# Fitting a helical minibinder to Nther_1836

A tryptophan sits on a strand at one side of this site on the UPF0178 protein Nther_1836, from Clostridia. Beside it runs a helix bearing leucines and isoleucines, with arginines clustered toward its far end.

The target sequence: MKILVDADSCPVKDIVFQVAREYSVKVVVVKDLSHEIDSNYAEVITADQGRDSVDLIIVNNTDKGDIVITQDYGLASLALTKQAIVLHPNGWKFTEENIDGLLLNRHINQQIRQRNGRHTKTPKRKSKDDNNFKNLLKEIIVQMKSS

The starting binder, 94 residues long: QGKLEQIRYEAEMLLEDAEDLYREVRRAGDDDLAREARDLIDRAERVIRAAENGDDEDEVDRRVRRVAQDDLRFLIDEAERQRERDERERRRRQ

Predicted structure:
Amino acid sequence: MKILVDADSCPVKDIVFQVAREYSVKVVVVKDLSHEIDSNYAEVITADQGRDSVDLIIVNNTDKGDIVITQDYGLASLALTKQAIVLHPNGWKFTEENIDGLLLNRHINQQIRQRNGRHTKTPKRKSKDDNNFKNLLKEIIVQMKSS
Amino acid sequence: QGKLEQIRYEAEMLLEDAEDLYREVRRAGDDDLAREARDLIDRAERVIRAAENGDDEDEVDRRVRRVAQDDLRFLIDEAERQRERDERERRRRQ
């Protein structure tokens, strides 16, 4: 069991490192060439290409029972097909039951933003989101190790 | 547990969408669509509060799906049809 993170889009990297170190769980961070990651704990994989190369590396390195952290609904969908546990940084799970509805809602959101010439806007993160994510990640790790 | 947080997150995105639609149709002078968009804003806000209060997950999930998939989508289509009608009318007056 390991945790995989897209370095460019994960707002909870420090929480992931803290929790993973506490429970001795391996972390794999995937980044593109334009970003610098300084971590004593995580294994770092650098993609040679843009965003699609990062996503492909994550999916190809994802095994059953691994944990993937992402805000990207497309990557989440792919990681679910690998039977990974997929977490949103705001402290909830992507599931086979909710992913189709989430993808549809993202499409609706994009239609509205395109009408106004605006980028898709996600809700602003709140301090409770960090705590929710931390507690969920710990709970999953504990349950996985108890199996 | 995590289900209500997922619902809250999606409802907040839908609230932003409904607010953007409201501003668009209000600017266009479409008072009927503006009232419908405002009602949708109110309903999205109620879903957010229900999720935060720990209300019944299945009921709150049904409400957010209706807001997103049925009502907001319908209003987007109505706003687009109204824009097209207004454009055709402007061309005829020239």

The binder began with helices 1 and 3 against the target. A script chose mutations, and each mutant was compared with the template, the best design up to that point. All structures and binding effects here were computed, and none has been tested in the lab.

## R8Q

When R8Q was modeled, the complex was about as stable as before. Arg8, on binder helix 1, had formed a salt bridge with the target's Asp129 while sitting near the like charges of Lys126 and Lys128. Glutamine only grazed those lysines, so losing both attraction and repulsion may have evened out. The template stayed.

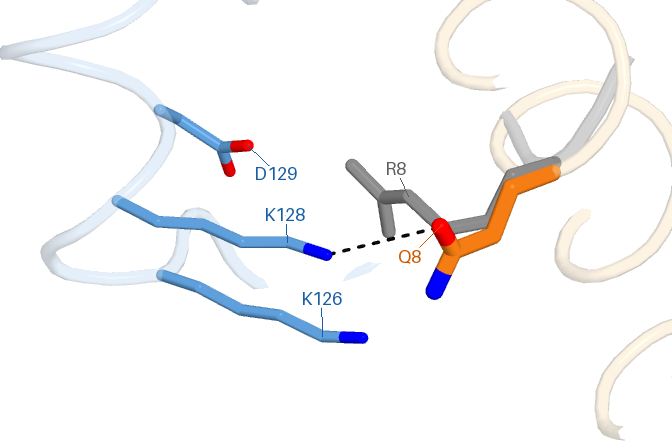
R8Q near target Lys126, Lys128 and Asp129, with the old side chain gray, the new one orange and target residues blue. The close-ups each come from a single predicted structure, whose polar contacts are dashed; the text counts only contacts that most of the models share.

## Q6R + E16D

Next came Q6R + E16D, both on helix 1, which enhanced predicted binding. The binder's Gln6 had packed against target Trp92 and Leu102; arginine kept both and reached Asn98. Its long stem and polar tip plausibly suited that mixed surface. The shorter Asp16 still brushed target Arg113 but no longer Lys121, and binder Glu10 lost its hydrogen bond to target Tyr73. Neither mutation could be credited alone, and both entered the template.

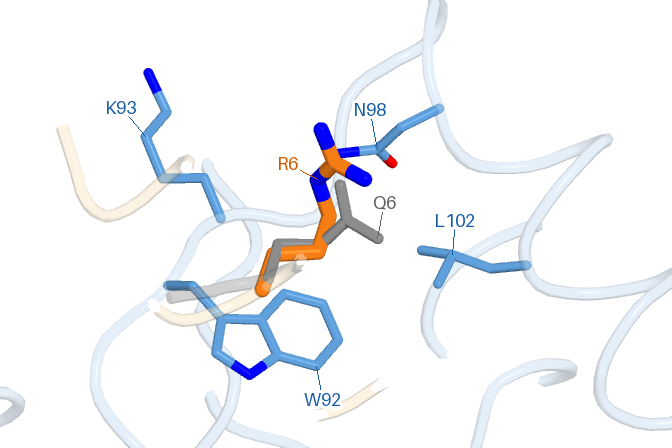
Q6R with target Trp92, Lys93, Asn98 and Leu102.

## K3E + V67L

The K3E + V67L mutant's predicted affinity increased. Neither position, on helices 1 and 3 respectively, touched the target steadily before or after. Elsewhere, binder Glu10 regained its hydrogen bond to target Tyr73 and packed against the ring, and binder Gln69 hydrogen-bonded to target Asn105, although binder Met13 left Asn109. The effect was presumably indirect. This pair was carried forward too.

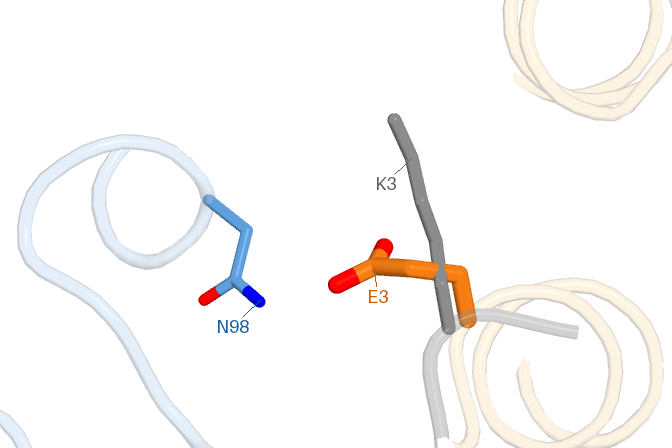
K3E near target Asn98.

## E59D + F74D

Modeling E59D + F74D left the complex essentially unaffected. Both helix 3 positions lacked steady target contacts with either side chain. Binder Asp16 gained a salt bridge to target Arg113, but with no overall benefit, the template was retained.

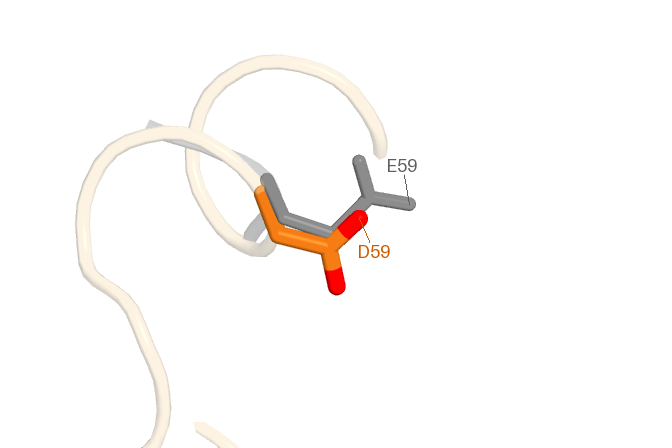
E59D, with no target residue close enough to draw.

## R6W + D17Q

With R6W + D17Q, predicted binding was sharply diminished, and the binder could not be placed reliably. Its Arg6 had rested on target Trp92, Asn98 and Leu102. Its Asp17, further along helix 1, had hydrogen-bonded to target Asn109, packed against Asn109 and Ile112, and paired with Arg113. A bulky ring at one position or the lost charge at the other could have been responsible. Both were discarded.

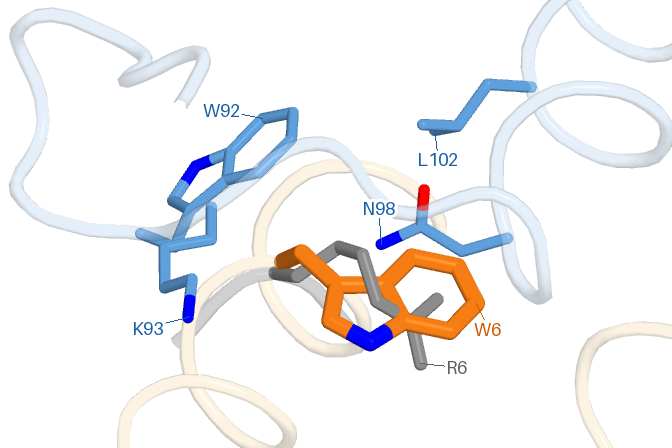
R6W with target Trp92, Lys93, Asn98 and Leu102.

## R6V + R8Y

The R6V + R8Y mutant's computed affinity fell steeply, again without a trustworthy binding arrangement. Valine was probably too short to reproduce Arg6's packing, while tyrosine put a large ring near the target's Lys126 and Lys128. Their effects could not be separated, and neither was kept.

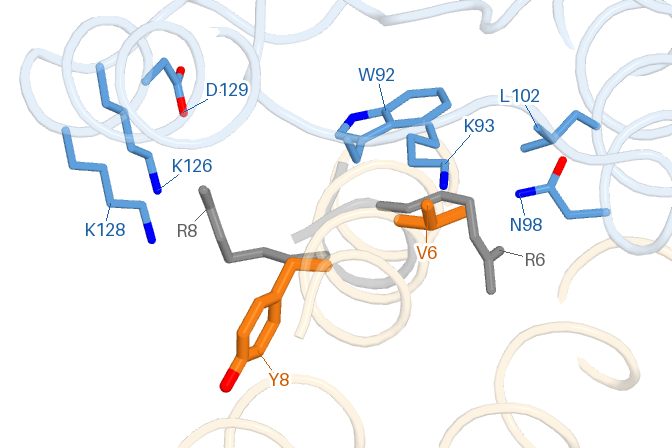
R6V + R8Y with target Trp92, Lys93, Asn98, Leu102, Lys126, Lys128 and Asp129.

## I76L

When I76L was modeled, the complex was stabilized. On binder helix 3, isoleucine had packed only against target Ile112, whereas leucine also reached Gln111 and Arg115. Binder Leu21 now met Ile112, binder Arg83 packed against Arg115, and the backbone of binder Ala79 hydrogen-bonded to that same arginine.

Leucine has the same volume as isoleucine but branches farther from the backbone, which likely let the helices nest more snugly. This mutant became the template.

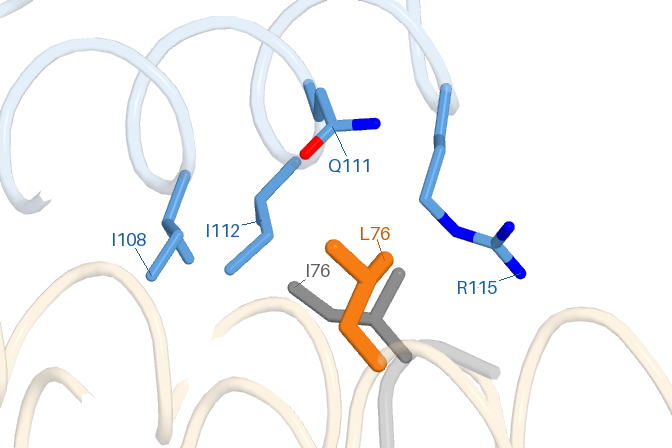
I76L with target Ile108, Gln111, Ile112 and Arg115.

## R73P

R73P greatly weakened predicted binding. Proline still packed against target Ile108, as the binder's Arg73 had, and binder Met13 recovered its contact with Asn109. But hydrogen bonds from binder Gln69 to the target's Gly101 backbone and from binder Ala79 to target Arg115 disappeared. Proline lacks the amide hydrogen that a helix relies on, so it probably distorted helix 3. It was dropped.

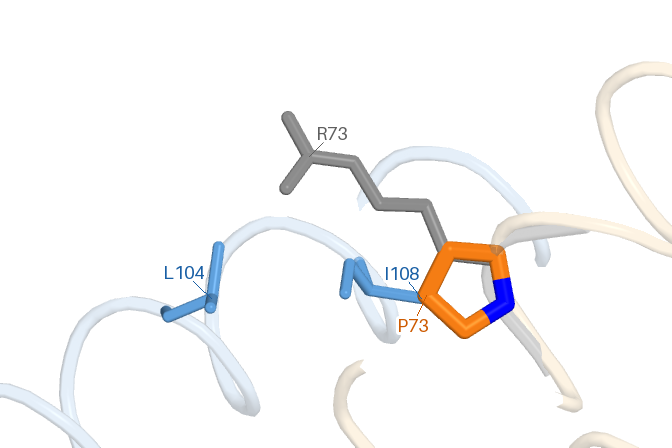
R73P with target Leu104 and Ile108.

## G2S

The G2S mutant's predicted affinity was roughly maintained. Gly2, in the binder's opening loop, had only skimmed target Gly91 and Trp92. Serine hydrogen-bonded to the backbone of target Lys93, while binder Glu5 and Tyr9 gained packing on target Trp92 and Thr122, respectively. A bond at a chain end may be worth little when water can supply the same. The template did not change.

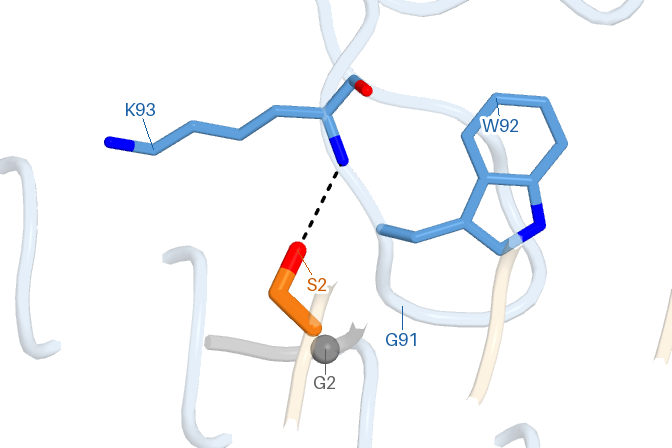
G2S with target Gly91, Trp92 and Lys93.

## E59D + R73P

In the model, E59D + R73P strongly destabilized the complex. Binder Asp59 stayed clear of the target and Pro73 still touched target Ile108. However, binder Glu10 and Leu21 lost their packing on target Tyr73 and Ile112, and Gln69 lost its bond to Gly101. Proline was the likely cause, having done similar damage alone. The pair was set aside.

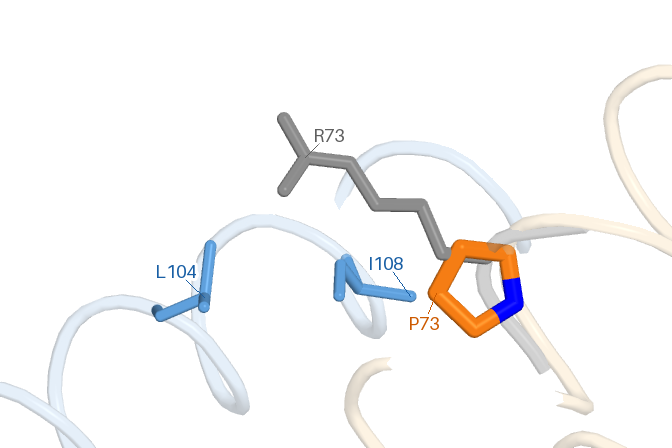
R73P with target Leu104 and Ile108, in the E59D + R73P mutant.

## R6I

R6I severely reduced predicted binding, leaving no dependable placement for the binder. Here the replacement of Arg6 was isolated. Although target Trp92 and Leu102 are hydrophobic, a hydrophobic partner was not enough. Glutamine and arginine are both flexible and polar-tipped, features missing from isoleucine and from the valine and tryptophan tried earlier, so the position appeared to favor that combination. Arginine stayed.

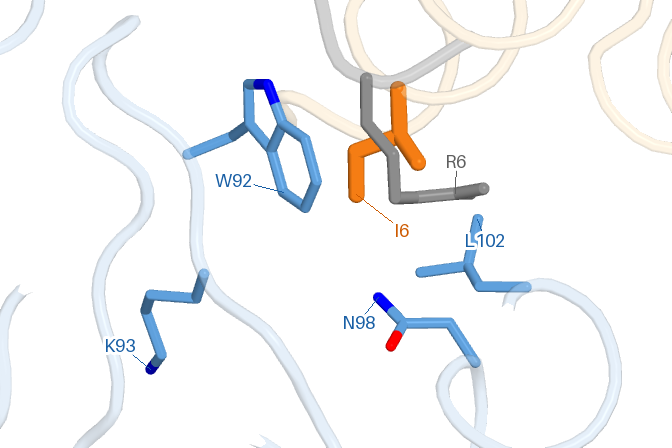
R6I with target Trp92, Lys93, Asn98 and Leu102.

## G2S + V25A

Computed affinity dropped substantially for G2S + V25A. Ser2 again bonded to the target's Lys93 backbone, and position 25 on helix 1 had no steady target contact either way. Binder Glu5 gained packing on Trp92 and Glu52 a salt bridge to target Lys128. Losses included binder Glu24's salt bridge to Arg115, Glu10's packing on Tyr73 and Gln69's bond to Gly101.

Since G2S alone was neutral, suspicion fell on V25A, which may have loosened the binder's own packing. Neither was adopted.

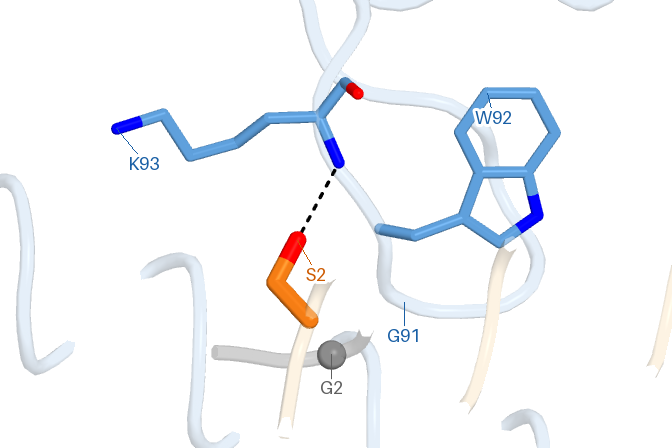
G2S with target Gly91, Trp92 and Lys93, in the G2S + V25A mutant.

## G2S + R73P

When G2S + R73P was modeled, the complex was much less stable. Binder Ser2 bonded to target Lys93, Pro73 reached target Ile112 as well as Ile108, and binder Glu3, Glu5 and Glu52 gained contacts. Yet binder Glu10 and Asp17 lost packing on target Tyr73 and Asn109, and binder Asp20 lost its salt bridge to Arg118. The additions apparently could not offset a proline within helix 3, so the template stood.

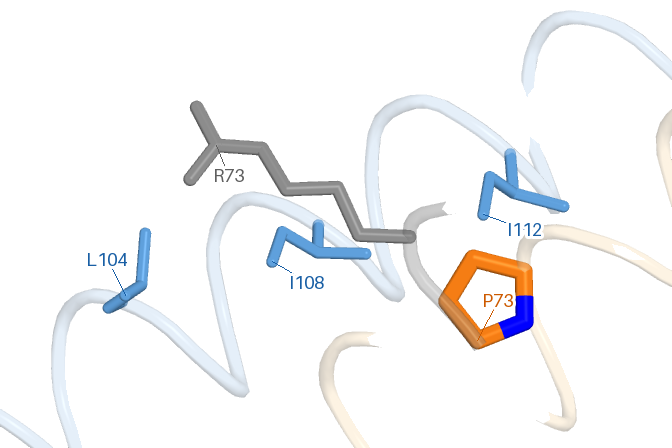
R73P with target Leu104, Ile108 and Ile112, in the G2S + R73P mutant.

## G2S + F74D

G2S + F74D made little difference to predicted binding. Serine's bond to the target's Lys93 backbone returned, along with binder Glu5's packing on Trp92. Position 74 remained out of steady contact. This matched both mutations' earlier neutral showings, and neither was carried forward.

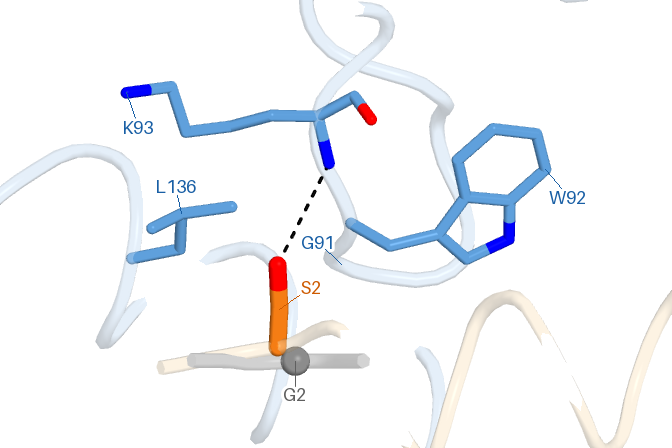
G2S with target Gly91, Trp92, Lys93 and Leu136, in the G2S + F74D mutant.

## D39R + R65A

The D39R + R65A mutant's expected affinity held about level. These positions, on helices 2 and 3, made no steady target contact before or after, which probably explains their tolerance of changed charge. Binder Gln69 lost its bond to the target's Gly101 backbone, suggesting that this loss alone did not explain the earlier declines. The template was kept.

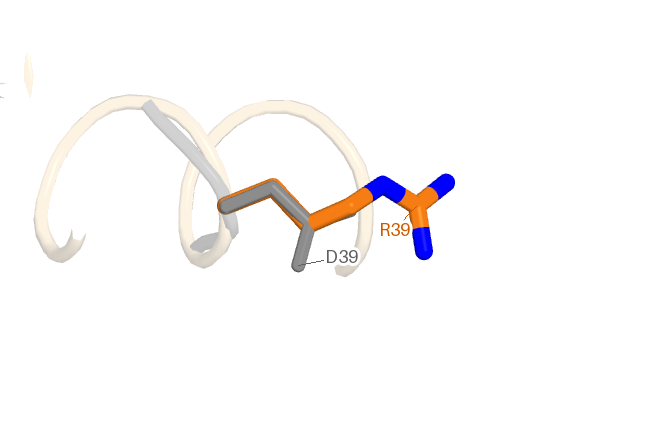
D39R, with no target residue close enough to draw.

## What the target wants

The best design carried K3E + Q6R + E16D + V67L + I76L. It had a confidently modeled interface and was predicted to bind far better than the start.

Its sequence: QGELERIRYEAEMLLDDAEDLYREVRRAGDDDLAREARDLIDRAERVIRAAENGDDEDEVDRRVRRLAQDDLRFLLDEAERQRERDERERRRRQ

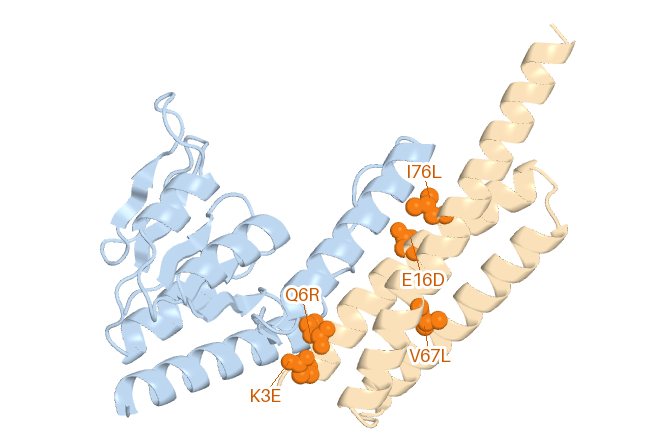
The final complex, with the target pale blue, the binder pale orange and side chains that differ from the start as orange spheres.

On binder helix 1, the predictions favored a long, polar-tipped residue at position 6, lying across target Trp92, Asn98 and Leu102. Binder Tyr9 supplied an aromatic ring against target His88, Asn90, Trp92 and Pro123, while Glu10 hydrogen-bonded to target Tyr73 and Asn105. The binder's acidic Asp16, Asp17, Asp20 and Glu24 met the target's Arg113, Arg115 and Arg118, though these pairings were never tested singly.

On helix 3, the models preferred leucine at position 76, joining binder Leu21 and Leu72 around target Ile112. Binder Gln69 offered a polar amide to target Asn105, and Glu80 paired with Arg115.

The predictions argued against hydrophobic replacements at binder position 6, proline at 73 and, less directly, shrinking Val25. An extra hydrogen bond from the opening loop brought no clear computed gain, whereas a better-shaped side chain against the target's helix did.